# Side-chain swaps in a minibinder against a glyoxalase-family protein

A site built from β-strands and loops poses a mixed chemical problem: a binder must cover nonpolar surface while accommodating polar groups that would otherwise face water. Here the site belonged to a glyoxalase/fosfomycin resistance/dioxygenase domain-containing protein from Propionibacteriales. All structures and binding outcomes described below were computed, not measured.

Target sequence: MSQLTHDIDGDGTQMRTAKDFRLVAINIGVDSNAQLDAACAFWGKVLGAELEDWGSPSRQVVLGKGEAVGFLNIRVRSADEPHFGHTSAFGLGVVGLDETHGRALAAGATEHYPPTDGENMPRHSLIEDSVGNRVVLWEGSR

Starting 64-residue minibinder: MSELEKYLLRLYEKAVAQGNEPMAIIMEGLLDNYRAMGERVAEQIRAFLEQLKEDTSFDMGEIP

Here is the predicted structure of the unmutated complex.
Amino acid sequence: MSQLTHDIDGDGTQMRTAKDFRLVAINIGVDSNAQLDAACAFWGKVLGAELEDWGSPSRQVVLGKGEAVGFLNIRVRSADEPHFGHTSAFGLGVVGLDETHGRALAAGATEHYPPTDGENMPRHSLIEDSVGNRVVLWEGSR
Amino acid sequence: MSELEKYLLRLYEKAVAQGNEPMAIIMEGLLDNYRAMGERVAEQIRAFLEQLKEDTSFDMGEIP
Repeated sequence: MSQLTHDIDGDGTQMRTAKDFRLVAINIGVDSNAQLDAACAFWGKVLGAELEDWGSPSRQVVLGKGEAVGFLNIRVRSADEPHFGHTSAFGLGVVGLDETHGRALAAGATEHYPPTDGENMPRHSLIEDSVGNRVVLWEGSR
Repeated sequence: MSELEKYLLRLYEKAVAQGNEPMAIIMEGLLDNYRAMGERVAEQIRAFLEQLKEDTSFDMGEIP
């Protein structure tokens, strides 16, 4: 498969790559190709990366670096799938929480709360993505 | 139920019991991911958990 992250500096803005994110393999299920396109647009803006087409109706970006590589996969649910990604909740470790949170809002996220400190949590925020997943963004170390 | 799934469930329940909603959300996501992908993602989940353990004071015990 082709490289999952790419910087294009056509307007003088440096895009972040997917390597600035920590995620395990997360499946986001959607109900139509229109929802797939919208979710991919949202997450492309948040991650600063294009999600690659993996053939059938799913898109994926590989996240992380070295041996600790994860991915975000968005696919249209199949009625015959023995399992499927369900809209729910997950965490995404990021480098540059304020910037990532800002990109999420600019991409249309619902803000549950802005970046904050908490007990037994790194600095974090809570958003809701375009399909209703609750997403904790937390300031991860590299 | 595998040891990793039992572990994730215990952390989820612990986070809920402490009122630690963001940690509960993180564990819910890992649990959903493991249930969907099984052993294919177990090493990635372990690596994620080790990194999270370094970033938080949430007591995670020994990762199986």

Initially, binder helix 2 lay against target Ala89, Met121 and Val136, while helix 3 met target Val24 and Trp138. At each step, a script made one or two swaps in the working design, the best binder up to that point.

## Helix flanks and the target's Arg22

Step 1 made A47W in helix 3, where the alanine had no steady target contact. Predicted binding improved, and the swap was kept. The tryptophan lay against target Arg22 and Ala68, probably covering surface that a methyl group could not reach.

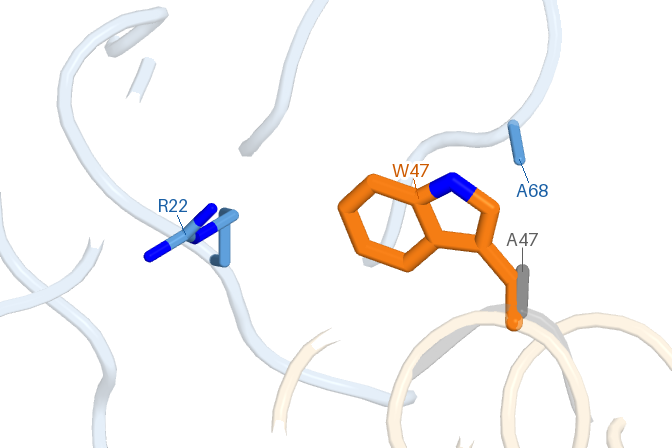
A47W beside target Arg22 and Ala68, with the old side chain gray, the new one orange and target residues blue. These views use one predicted model apiece and draw its polar contacts as dashes; a bond that most other predictions lack is treated as absent in the text.

Step 2 paired Q18D in helix 1 with A36L in helix 2. The glutamine had grazed target Asn120, and the alanine had no regular partner. Predicted binding was essentially unchanged, so neither was adopted. Binder Asp18 made no lasting contact, while Leu36 reached target Asn27 and binder Gln44 hydrogen-bonded to the backbone of target Val69, without evident net benefit.

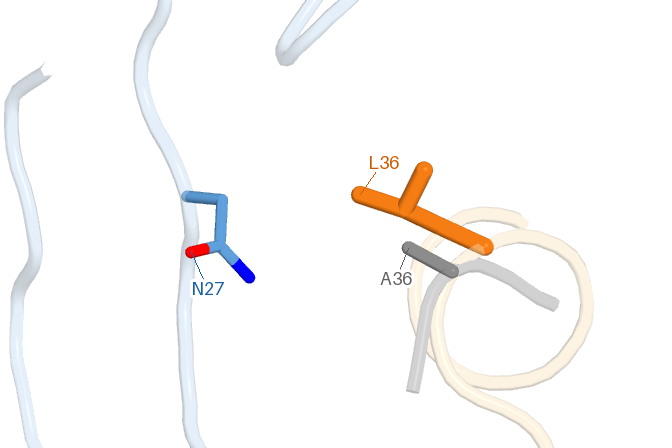
A36L beside target Asn27.

Step 3 combined N20E and D55I. The loop asparagine had hydrogen-bonded to the backbone of target Asn120; the helix 3 aspartate had formed a salt bridge with target Arg22 and touched Trp138. Predicted binding was greatly reduced, and the binder could not be placed reliably. Losing either polar interaction could have been responsible.

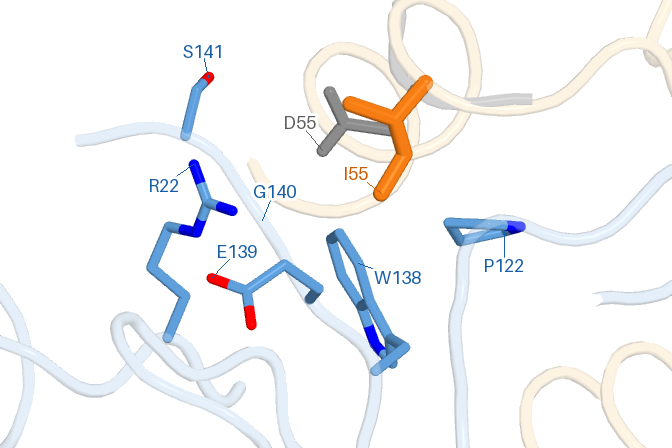
D55I laid onto the earlier pose, near target Arg22, Trp138 and Ser141.

## The strand face around the target's Val136 and Trp138

In step 4, I26F replaced a helix 2 isoleucine resting on target Val136, and T56H replaced a loop threonine hydrogen-bonded to the backbone of target Asn120. The variant was expected to be a much weaker binder, with no dependable bound arrangement. Either ring might have crowded its surroundings.

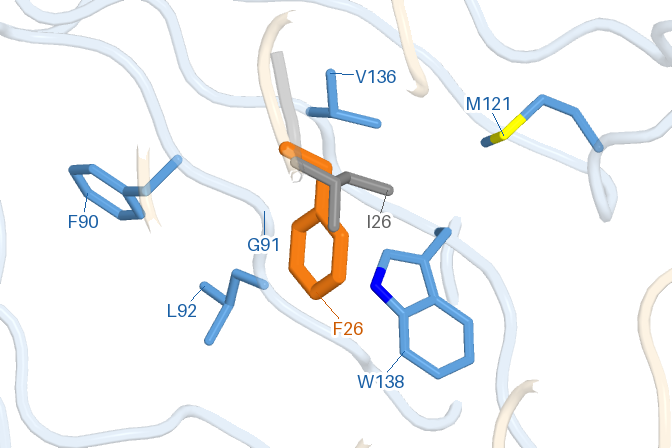
I26F laid onto the earlier pose, near target Gly91, Val136 and Trp138.

Step 5 tested I25W alone, at a helix 2 position contacting target Leu126 and Val136. Predicted binding fell sharply. No well-defined complex emerged, suggesting that the indole was too bulky for this aliphatic patch.

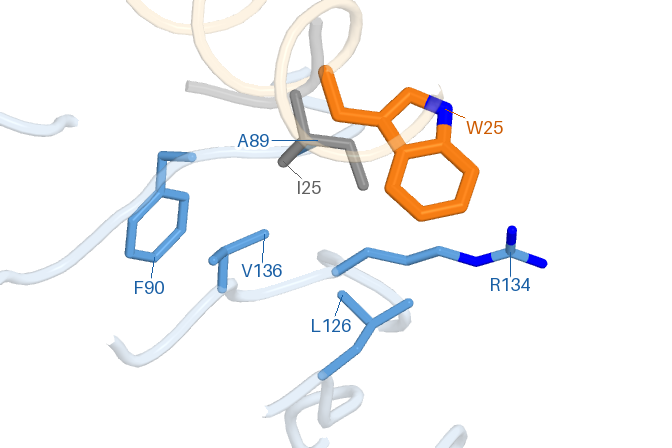
I25W among target Ala89, Leu126 and Val136.

Step 6 joined Q18M, at the glutamine brushing target Asn120, with D55L, at the aspartate engaging target Arg22 and Trp138. A far weaker binder was predicted, and its placement was uncertain. Since position 18 had tolerated another swap, the lost salt bridge was the likelier cause.

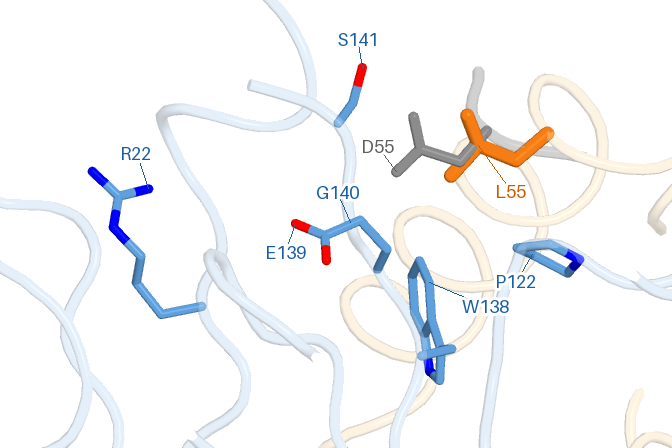
D55L near target Arg22, Trp138 and Ser141.

Step 7 introduced I25N and D32H. The isoleucine had covered target Leu126 and Val136, and the helix 2 aspartate had leaned on target Thr87. Predicted binding was severely reduced, leaving the interface unresolved. Asparagine would suit a nonpolar patch poorly, although the histidine may have contributed.

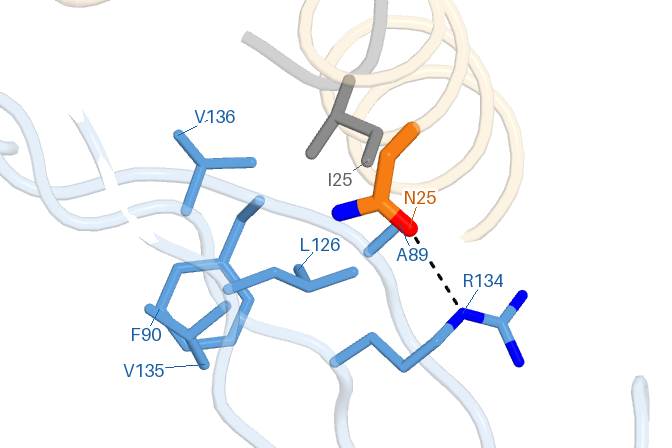
I25N among target Ala89, Leu126 and Val136.

## Helix 3 and the following loop

Step 8 made Q51R and S57T. The glutamine had lightly touched target Arg22 and Trp138, and the serine had hydrogen-bonded to target Asn120. This variant was expected to be a stronger binder and became the working design. Binder Thr57 retained the hydrogen bond, while Arg51 lay against target Arg22 despite their like charges. Either added packing or a loop stiffened by β-branched threonine might have helped.

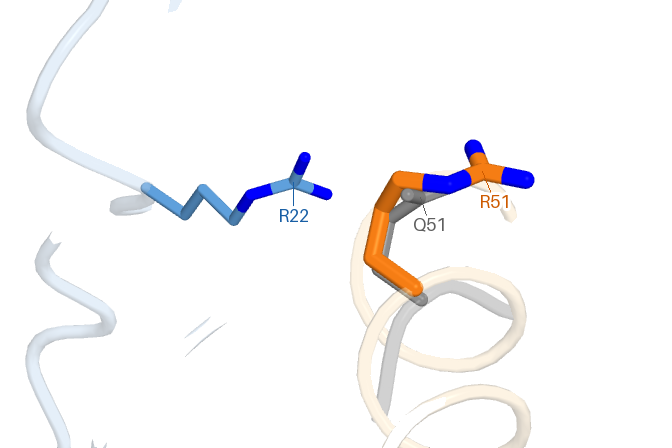
Q51R beside target Arg22.

Step 9 applied I45V and L52E to residues that had contacted target Val24 and Trp138, respectively. Predicted binding dropped steeply, and no clear binding mode remained. Burying a carboxylate against an indole was probably costly, though the shorter valine could also have loosened packing.

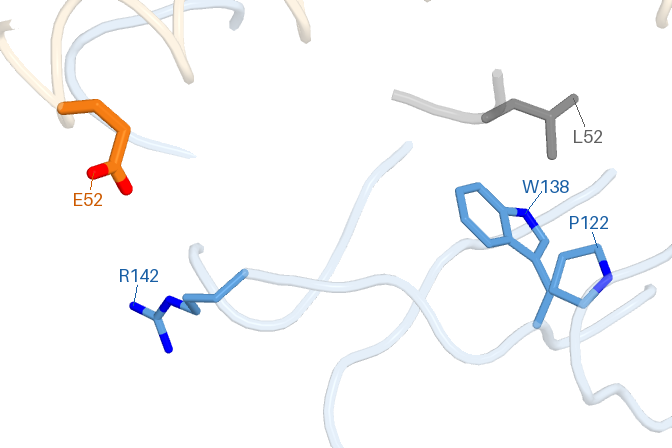
L52E laid onto the earlier pose, near target Pro122, Trp138 and Arg142.

## The region around the target's Asn27 and Glu81

Step 10 combined M37F, at a helix 2 methionine touching target Ala25, with T57S, at the threonine bonded to target Asn120. The result was expected to bind much more weakly. Binder Ser57 kept the bond, but Phe37 only skimmed target Asn27, and binder Phe48 and Arg51 lost their packing against target Arg22. The rigid ring may have shifted the binder, although its effect was not separated from the reversion.

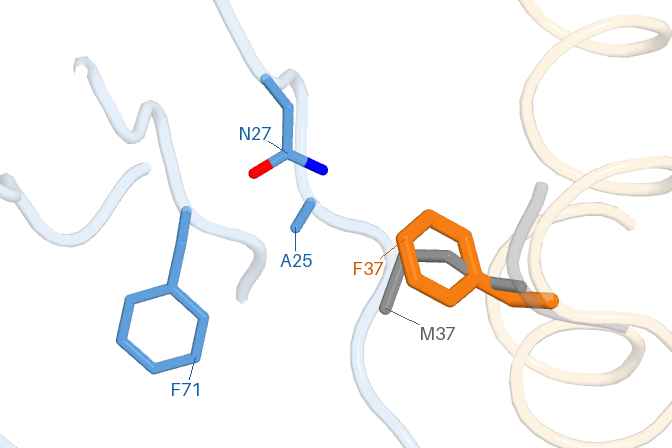
M37F near target Ala25, Asn27 and Phe71.

Step 11 placed M23I and N33E in helix 2. The methionine had contacted target Met121, and the asparagine had hydrogen-bonded to the backbone of target Ala25. Predicted binding improved, and both swaps were carried forward. The isoleucine still met Met121, while the glutamate hydrogen-bonded to target Asn27 and rested on Thr87.

Elsewhere, binder Asn20 and Asp32 gained hydrogen bonds to the target's Glu119 backbone and Ser88, respectively, and binder Ile26 reached target Gly91. Some packing against target Ala25 and Arg22 disappeared. The benefit may therefore have come from a small reseating of the binder, attributable to neither swap individually.

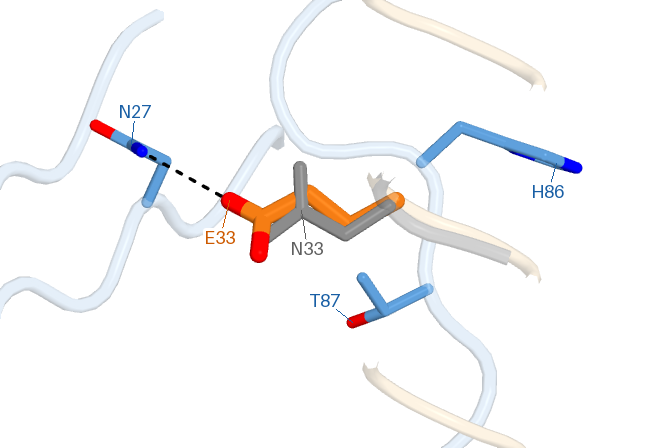
N33E near target Asn27, His86 and Thr87, with the old binder laid onto the new pose.

In step 12, R40W replaced the helix 3 salt-bridge partner of target Glu81, and L52R replaced the leucine against target Trp138. Predicted binding was greatly reduced, without a trustworthy docked structure. The lost ion pair and a charge at a nonpolar contact were both plausible causes.

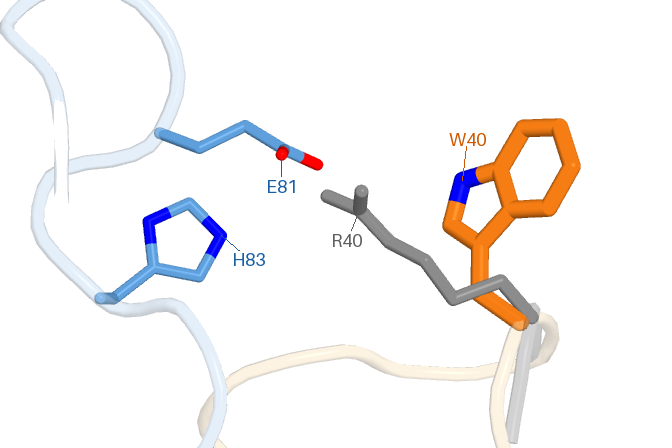
R40W laid onto the earlier pose, beside target Glu81 and His83.

## The central strands and their polar border

Step 13 paired I26F with L52V. The isoleucine had touched target Gly91, Val136 and Trp138, and the leucine had shared Trp138. A much weaker binder was expected, and its orientation was unsettled. Both swaps preserved hydrophobicity, so side-chain shape probably mattered.

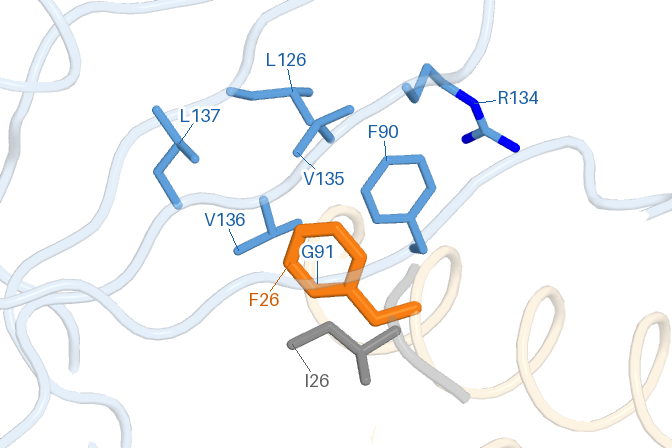
I26F laid onto the earlier pose, near target Gly91, Leu126 and Val136.

Step 14 made the reversion R51Q. The arginine had contacted target Arg22 and Val24, with a backbone hydrogen bond to the former. Predicted binding stayed about level, and the working design kept arginine. The glutamine hydrogen-bonded to target Arg22 and still touched Val24. Arginine thus seemed dispensable here, hinting that S57T had mattered in step 8, although the background had since changed.

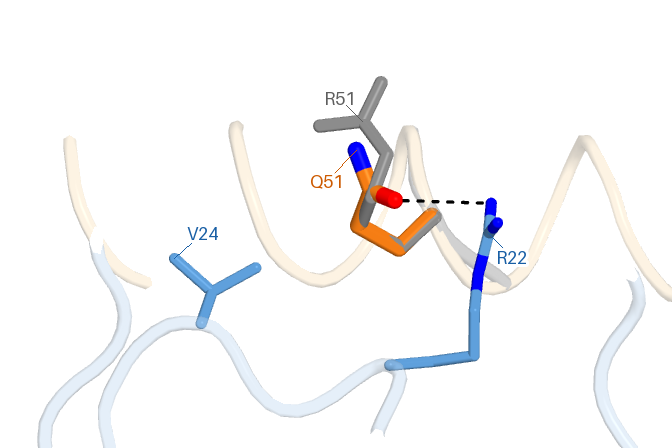
R51Q beside target Arg22 and Val24.

Step 15 combined E33S, at the glutamate engaging target Asn27 and Thr87, with L52E, at the leucine on target Trp138. Predicted binding was much reduced, and contacts could not be assigned. Charge at position 52 was again suspect, though serine may also have been too short to reach target Asn27.

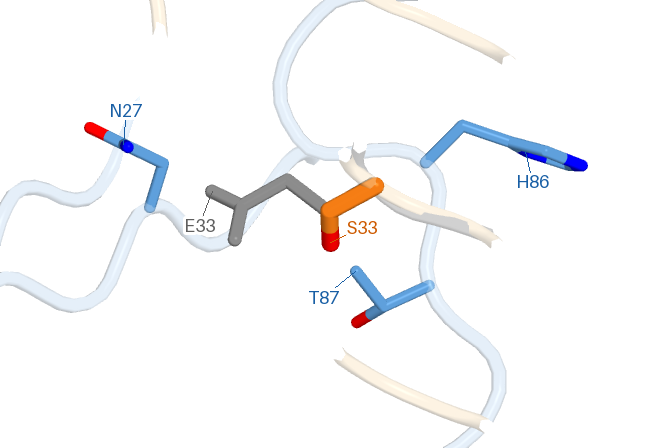
E33S laid onto the earlier pose, near target Asn27, His86 and Thr87.

Step 16 tested E28K in helix 2, where the glutamate had formed a salt bridge with target Arg134. This single swap greatly reduced predicted binding. The lysine found no stable partner, and binder Glu54 and Asp55 lost their salt bridges to target Arg22. Turning attraction into repulsion apparently disturbed even distant contacts.

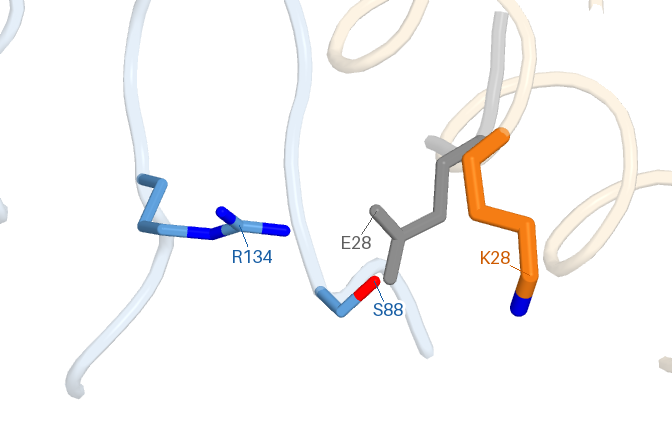
E28K beside target Ser88 and Arg134.

Step 17 made I26R at the isoleucine covering target Gly91, Val136 and Trp138. The variant was expected to be a far weaker binder and had no convincing fit. A long, charged side chain probably could be neither accommodated nor hydrated there.

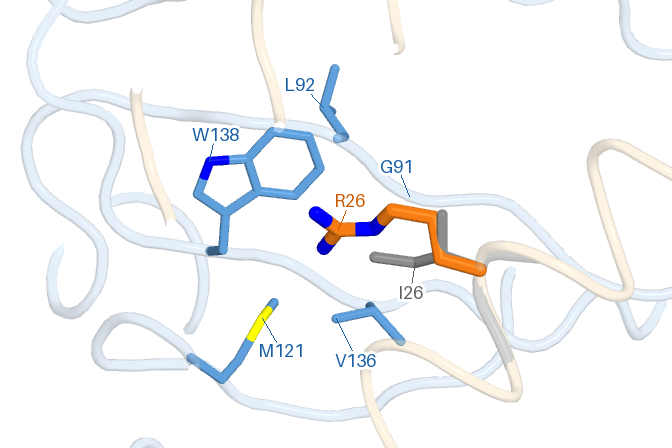
I26R laid onto the earlier pose, among target Gly91, Val136 and Trp138.

Step 18 coupled I26K, at that same nonpolar contact, with R40L, at the arginine paired with target Glu81. Predicted binding again fell greatly, leaving the bound geometry uncertain. Lysine plausibly shared arginine's difficulty at position 26, but a salt bridge was also removed.

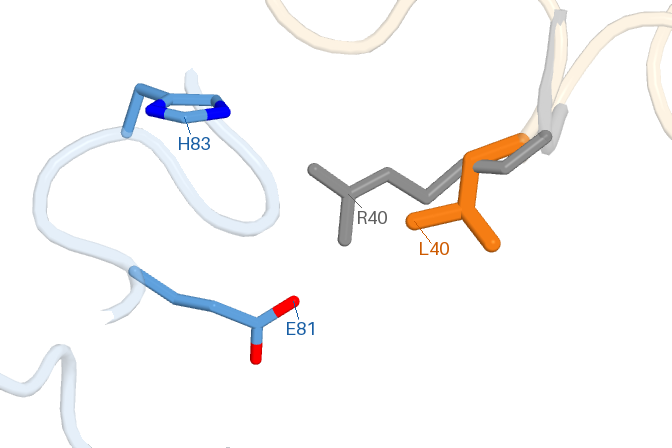
R40L laid onto the earlier pose, beside target Glu81 and His83.

## The whole interface

The best design was that of step 11, carrying M23I, N33E, A47W, Q51R and S57T. Its predicted binding was greatly improved over the start, and its interface was modelled with confidence.

Final sequence: MSELEKYLLRLYEKAVAQGNEPIAIIMEGLLDEYRAMGERVAEQIRWFLERLKEDTTFDMGEIP

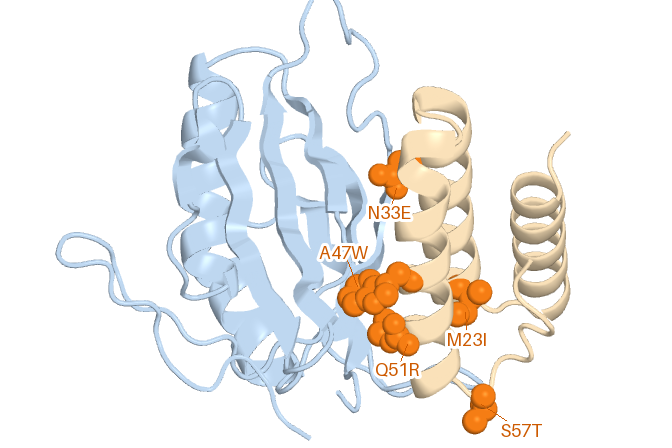
The final complex, with the target pale blue, the binder pale orange and side chains differing from the start as orange spheres.

The predictions favored a closely fitted aliphatic core: binder Ile25 against target Leu126 and Val136, binder Ile26 over target Gly91, Val136 and Trp138, and binder Leu52 on that same tryptophan. Aromatic bulk suited helix 3, where Phe48 adjoined this core and Trp47 finally covered target Leu23, Val24 and Gly70.

Around the core, the preferred design paired binder Glu28 with target Arg134, binder Glu54 and Asp55 with target Arg22, and binder Arg40 with target Glu81. Hydrogen bonds linked binder Glu33 to target Asn27, and binder Asn20, Thr56 and Thr57 to the target's Asn120 loop.

The predictions argued most directly against tryptophan at binder position 25, arginine at 26 and charge reversal at 28. Paired swaps suggested, less certainly, avoiding a polar residue at 25, an aromatic ring at 26 or 37, a charged or shorter side chain at 52, and nonpolar replacements at 40 and 55.